# Side-chain swaps in a nanobody against a peroxiredoxin

The target is a bacterial thioredoxin-dependent peroxiredoxin.

Target sequence: MSETEIQEQQPAPDFTLPAIGSEDIVKDGQVHLGDFKGKNVVVLYFYPKDDTPGCTKEACSFRDANHLLQQRGVVVLGISVDSIASHQKFKDKFSLPFPLLADTEKTVAEQYHVWTEKSMYGKKYMGVDRQTFLIDKDGIVRKVWRKVKPDEHANEVLETVESLGL

Starting nanobody, numbered sequentially rather than by an antibody scheme: EVQLVESGGGLVQPGGSLTLSCAASGFTLSNSVNAWYRQAPGKKRELVAGILSSGSTYYADSVKGRFTISRDNAKNSVYLQMNSLRAEDTAVYYCAAHDDLDDPYDPDLAYWGQGTLVTVSS

The predicted pose of the binder on its target:
Amino acid sequence: MSETEIQEQQPAPDFTLPAIGSEDIVKDGQVHLGDFKGKNVVVLYFYPKDDTPGCTKEACSFRDANHLLQQRGVVVLGISVDSIASHQKFKDKFSLPFPLLADTEKTVAEQYHVWTEKSMYGKKYMGVDRQTFLIDKDGIVRKVWRKVKPDEHANEVLETVESLGL
Amino acid sequence: EVQLVESGGGLVQPGGSLTLSCAASGFTLSNSVNAWYRQAPGKKRELVAGILSSGSTYYADSVKGRFTISRDNAKNSVYLQMNSLRAEDTAVYYCAAHDDLDDPYDPDLAYWGQGTLVTVSS
Repeated sequence: MSETEIQEQQPAPDFTLPAIGSEDIVKDGQVHLGDFKGKNVVVLYFYPKDDTPGCTKEACSFRDANHLLQQRGVVVLGISVDSIASHQKFKDKFSLPFPLLADTEKTVAEQYHVWTEKSMYGKKYMGVDRQTFLIDKDGIVRKVWRKVKPDEHANEVLETVESLGL
Repeated sequence: EVQLVESGGGLVQPGGSLTLSCAASGFTLSNSVNAWYRQAPGKKRELVAGILSSGSTYYADSVKGRFTISRDNAKNSVYLQMNSLRAEDTAVYYCAAHDDLDDPYDPDLAYWGQGTLVTVSS
């Protein structure tokens, strides 16, 4: 089946995943993306792996910007293929105030077309591309970042939320 | 905060040996790709050796058989053992770490130490 990358102005693919985070967002140990329709703008950011240098920088940038995003009704959701146990350690280690979603079966990464083949020093393996999706209150993707640079990403996202009036 | 601190550089005679060390903080080094790069005056920074999170290694052709990269997970450190040193190995050596799935050749996606100078001279 021909699968195209998620485009702006399209509905975000829906999903339910195990998650760790506060009970006002994580219900019965899960996050269902559709639950935010009519309520929140969502920043869904895919990252490759807990507790790596890039993923730590990215998560910490979202931690540091979290209160400004929350003031605008924006929910940040981090998603990787790591287990809930790994997510708990990562969240505790860096005091991450937003939920982490466990896509251990890679199904959501495949839905979002971020589960791709990588090459490192001539060796090939599958992994998650670092991409971020800004989803408005109607569940529509308003911005996609396909080549995320971790260090300043949360500020970049915040600026986009402001410029789009979300 | 993500930090890498190199040590072990210095002046060494041709044919000599030197061990470079890189201590990481703010992340678990073995979860990432760890590498040594070098930059000689007037030249571009080049990859010397890499070690994947799996433990698989890579060496530039110019250093194969002379240099060995290794990692000590308990010390959160990566090392470069340099043997049979030559004048052309003179450079600032940089420790780098990057995520397994980011482009290892994009310098904006790697995290760098400050560098340690290796001089090979009579």

All structures and outcomes here are computed predictions, untested by experiment.

## Trial 1: N31Y/T57W

With N31Y/T57W, predicted binding is essentially unchanged, so the starting design remains the running best. In CDR1, Asn31 hydrogen-bonds to the backbone of target Asp51, whereas Tyr31 rests against target Lys49 and Asp51. The backbone of binder Thr28 picks up hydrogen bonds to that aspartate, perhaps evening the trade. Trp57 in CDR2 only grazes target Lys123.

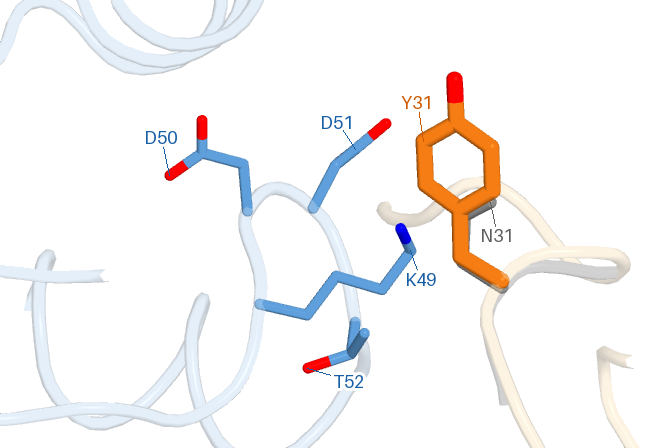
N31Y, with the old side chain in gray, the new one in orange, and target Lys49, Asp50, Asp51 and Thr52 in blue. Each close-up shows one of several predicted models, with close polar atoms joined by dashes; the text follows the consensus of the predictions, so the two can differ.

## Trial 2: D99Q/Y111K

D99Q/Y111K reduces predicted binding and is set aside. In CDR3, Asp99 hydrogen-bonds to target Thr52 and the backbone of Gly54 and Cys55, and forms a salt bridge with target Arg130. Binder Tyr111 lies against target Pro53 and Lys57. The variant cannot be placed reliably. Glutamine lacks the charge for the salt bridge, and lysine would bring like charges together, so either swap could be responsible.

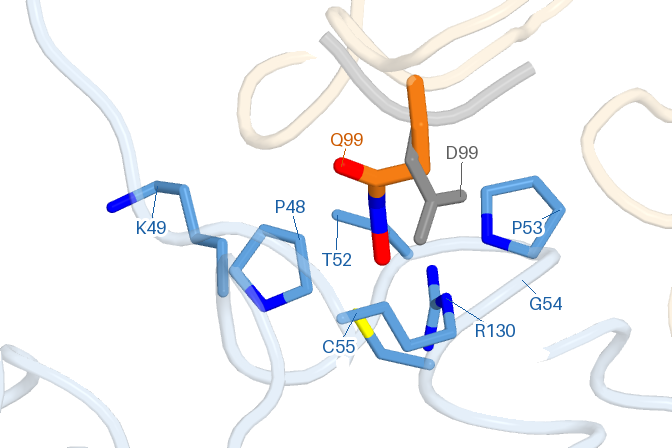
D99Q among target residues including Thr52, Gly54, Cys55 and Arg130.

## Trial 3: F27N/Y111F

F27N/Y111F scores far below the running best. The rings of binder Phe27 and Tyr111 both meet target Pro53, a pairing that suits proline's nonpolar face. The variant has no dependable binding mode. Phenylalanine preserves a ring while asparagine does not, making F27N the likelier cause, though this trial cannot separate them.

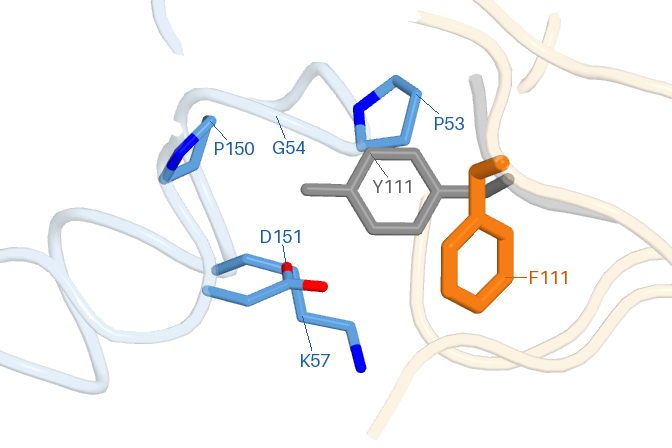
Y111F laid onto the earlier design's pose, near target Pro53, Lys57 and Asp151.

## Trial 4: P104Y/Y111I

P104Y/Y111I leaves predicted binding about level and is not kept. In CDR3, Pro104 sits against target Met120, which Tyr104 only brushes. Binder Ile111 retains contact with target Pro53 but not Lys57, and the salt bridge from binder Asp102 to target Arg130 disappears. An aliphatic side chain thus seems tolerable at position 111, at least in this pairing.

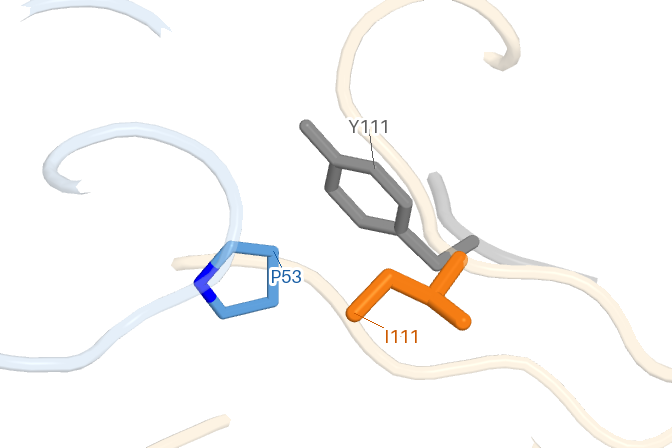
Y111I beside target Pro53, with the old binder laid onto the new pose.

## Trial 5: G50K/Y58L

The G50K/Y58L variant is a poorer predicted binder. In CDR2, Tyr58 leans on target Tyr121, with Gly50 just within reach of the same residue. The variant's placement is uncertain, but lysine may crowd this spot with a charged group, and leucine may fit the target ring less well.

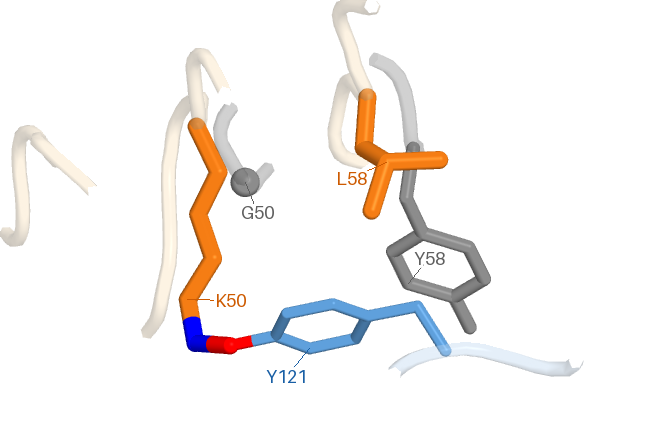
G50K and Y58L around target Tyr121.

## Trial 6: F27G

F27G alone greatly reduces predicted binding. Glycine removes the CDR1 ring that covers target Pro53, and no convincing complex emerges. This single swap shows that binder Phe27 matters in its own right, probably through its nonpolar surface.

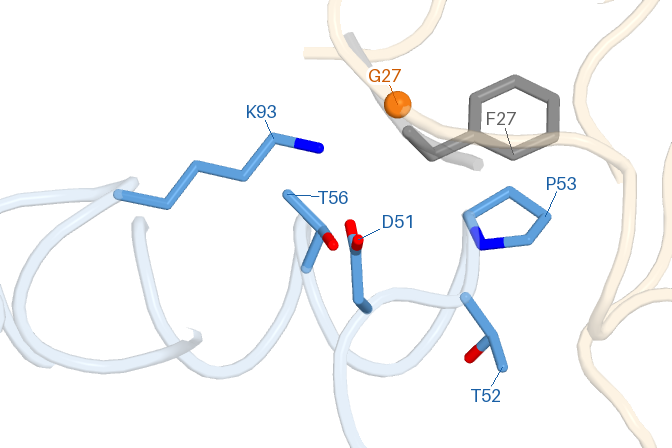
F27G laid onto the earlier design's pose, near target Thr52, Pro53 and Thr56.

## Trial 7: F27K

F27K also scores far below the running best. Lysine offers target Pro53 a flexible, charged chain in place of a flat ring, and the binder finds no well-defined position. Together with the glycine result, this suggests that length alone cannot replace phenylalanine.

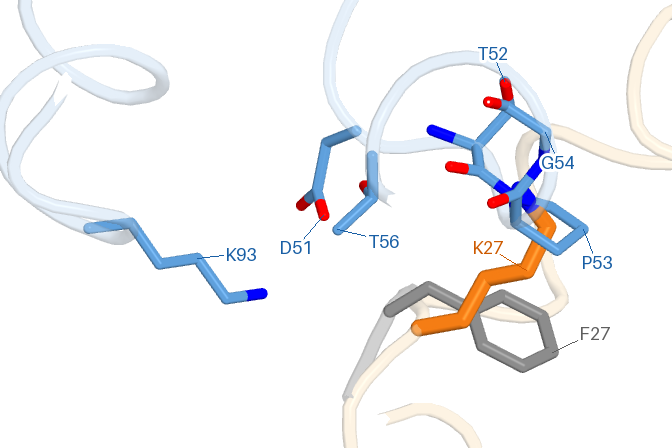
F27K laid onto the earlier design's pose, with target Pro53, Thr56 and Lys93.

## Trial 8: A97V

Predicted binding is reduced by A97V, so the starting design is still the running best. Ala97, at the base of CDR3, makes only marginal contact with target Pro53. A branched valine might disturb the loop, but the modelled complex is too uncertain for contacts to explain the loss.

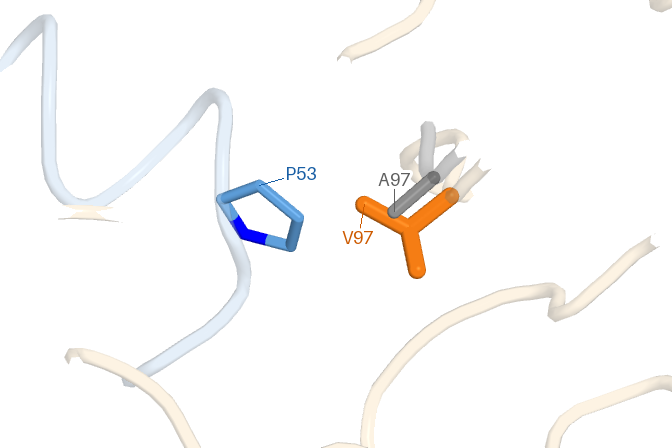
A97V near target Pro53.

## Trial 9: D100L/L101G

D100L/L101G improves predicted binding and becomes the running best. In CDR3, Leu100 keeps the backbone hydrogen bond that Asp100 makes to target Tyr125 and adds nonpolar contact with that residue. Binder Gly101 gives up most of leucine's contact with target Pro48, Lys118, Tyr125 and Gly127. Elsewhere, binder Thr28 and Asn31 gain hydrogen bonds to the backbone of target Asp51 and Asp50, respectively. The benefit could come from the new leucine, the freedom glycine gives the loop, or both.

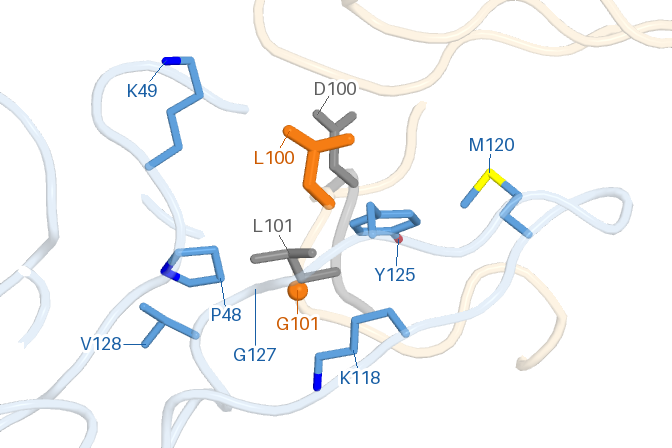
D100L and L101G with target residues including Pro48, Lys118, Met120 and Tyr125.

## Trial 10: V33G

Adding V33G gives a better predicted binder, and the swap is carried forward. In CDR1, Val33 presses against target Met120, whereas Gly33 only skims Met120 and Tyr121. New contacts appear around it: the backbone of binder Asn34 hydrogen-bonds to target Tyr121, and binder Leu100 reaches target Met120. Binder Asp106 also gains a salt bridge with target Lys149. Removing the side chain plausibly lets the target loop settle more closely into the binder.

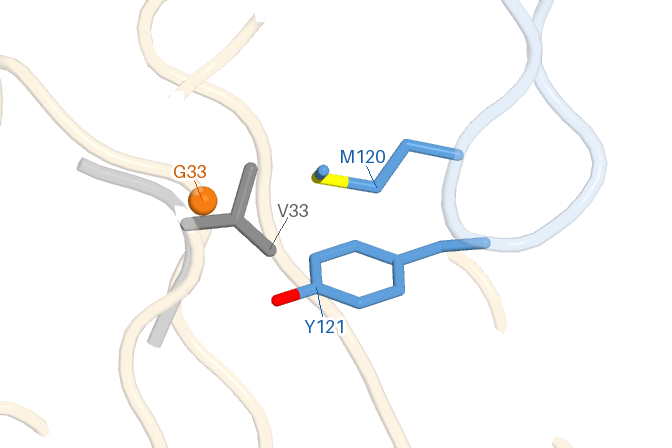
V33G beside target Met120 and Tyr121.

## Trial 11: S54G

S54G makes no appreciable difference to predicted binding and is not retained. Neither serine nor glycine at this CDR2 position has a lasting contact with the target, which fits the neutral result.

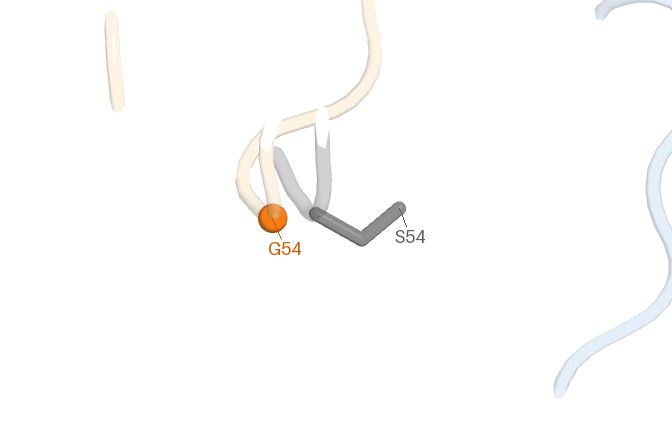
S54G, with no target residue close enough to be drawn.

## Trial 12: N31D/N34F

The N31D/N34F variant is a far poorer predicted binder. In the running best, Asn31 touches target Lys49 and hydrogen-bonds to the backbone of target Asp50 and Asp51, while the backbone of Asn34 bonds to target Tyr121. No trustworthy arrangement is found after the swaps. Aspartate may be repelled by the acidic pair, and the bulky phenylalanine may distort CDR1.

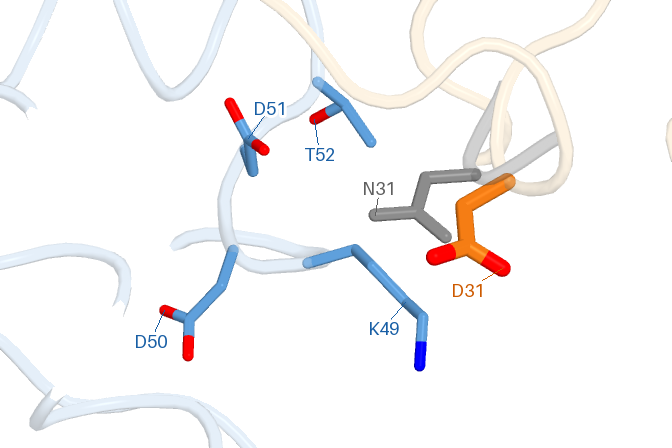
N31D facing target Lys49, Asp50, Asp51 and Thr52.

## Trial 13: G101W

G101W scores below the running best and is dropped. Binder Gly101 has a backbone hydrogen bond to target Lys118. Tryptophan keeps it, spreads over target Pro48, Lys49, Lys118, Tyr125 and Gly127, and bonds to the backbone of target Met126. However, binder Asn34 and Ala35 lose their contacts with target Tyr121. The large ring may shift the fit elsewhere, so a richer local interface need not make a better design.

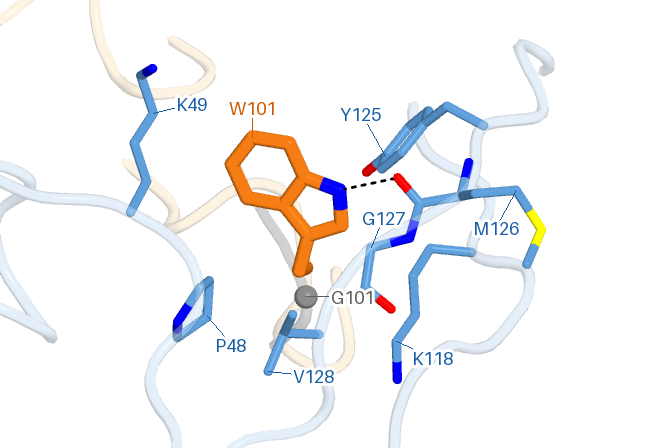
G101W among target residues including Pro48, Lys118, Tyr125 and Met126.

## Trial 14: N31F/H98F

Predicted binding is improved by N31F/H98F, which becomes the running best. Binder Phe31 exchanges asparagine's hydrogen bonds for surface contact with target Lys49 and Asp51. In CDR3, Phe98 lies against target Met120 and Tyr121 as histidine does, but without the hydrogen bond to Tyr121. Binder Val2 and Ser32 gain contact with target Thr56 and Pro53, respectively, and binder Tyr111 bonds to target Asp151.

A nonpolar ring may suit the methionine and tyrosine better, although neither swap is tested alone. Binder Asn34 and Ala35 lose their contacts here too, so that loss cannot by itself explain the G101W result.

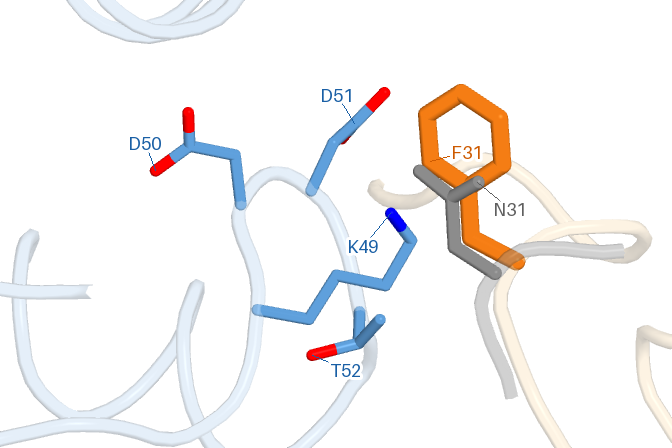
N31F alongside target Lys49, Asp50, Asp51 and Thr52.

## Trial 15: F27E/Y111D

F27E/Y111D sharply reduces predicted binding and is discarded. Binder Phe27 covers target Thr52 and Pro53, while binder Tyr111 meets target Pro53, Gly54 and Lys57 and hydrogen-bonds to Asp151. The variant yields no credible complex. Carboxylates are probably poor partners for the proline, and target Asp151 may repel the new aspartate.

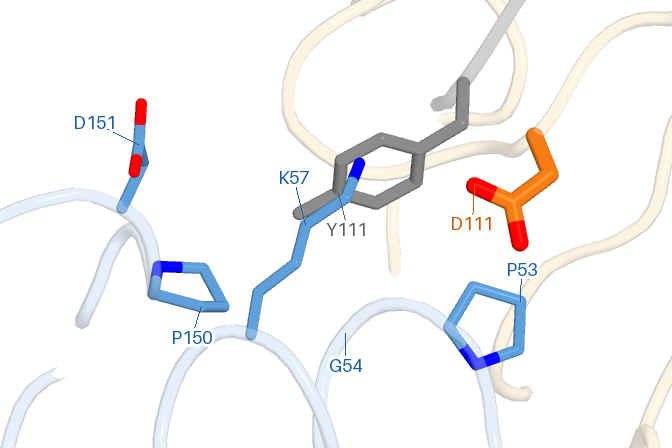
Y111D near target Pro53, Lys57, Pro150 and Asp151.

## The resulting design: N31F/V33G/H98F/D100L/L101G

The overall best is the design from trial 14. It scores far above the start, and its interface is predicted with moderate confidence.

Final sequence: EVQLVESGGGLVQPGGSLTLSCAASGFTLSFSGNAWYRQAPGKKRELVAGILSSGSTYYADSVKGRFTISRDNAKNSVYLQMNSLRAEDTAVYYCAAFDLGDDPYDPDLAYWGQGTLVTVSS

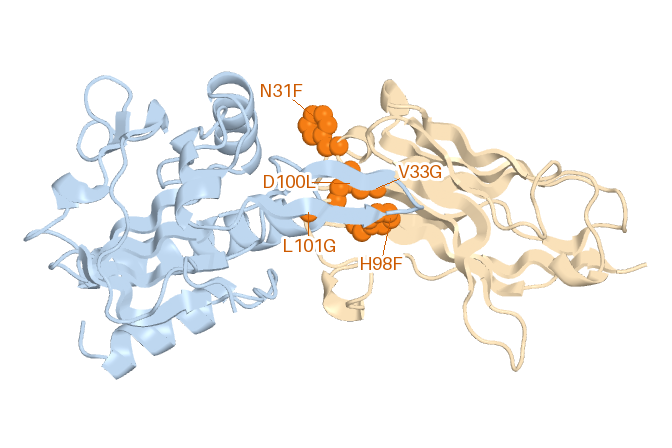
The final complex, with the target in pale blue, the binder in pale orange and side chains that differ from the start as orange spheres.

## What this target wants from a binder

Around target Pro53, the predictions favor nonpolar cover: phenylalanine at binder position 27 and tyrosine at 111, where isoleucine may also serve. Beside them, they favor keeping binder Asp99, whose carboxylate links target Thr52, Gly54, Cys55 and Arg130.

At target Met120, Tyr121 and Tyr125, the preferred design combines hydrophobic surface with room to settle. Binder Leu47, Leu52, Tyr58, Phe98 and Leu100 supply the surface, and glycines at 33 and 101 appear to supply the room. An aromatic ring at binder position 31 is accommodated against target Lys49 and Asp51.

The predictions argue most clearly against glycine or polar replacements for binder Phe27, and also against valine at 97 and tryptophan at 101. Paired swaps suggest, less certainly, avoiding new charges at binder positions 31, 50 and 111.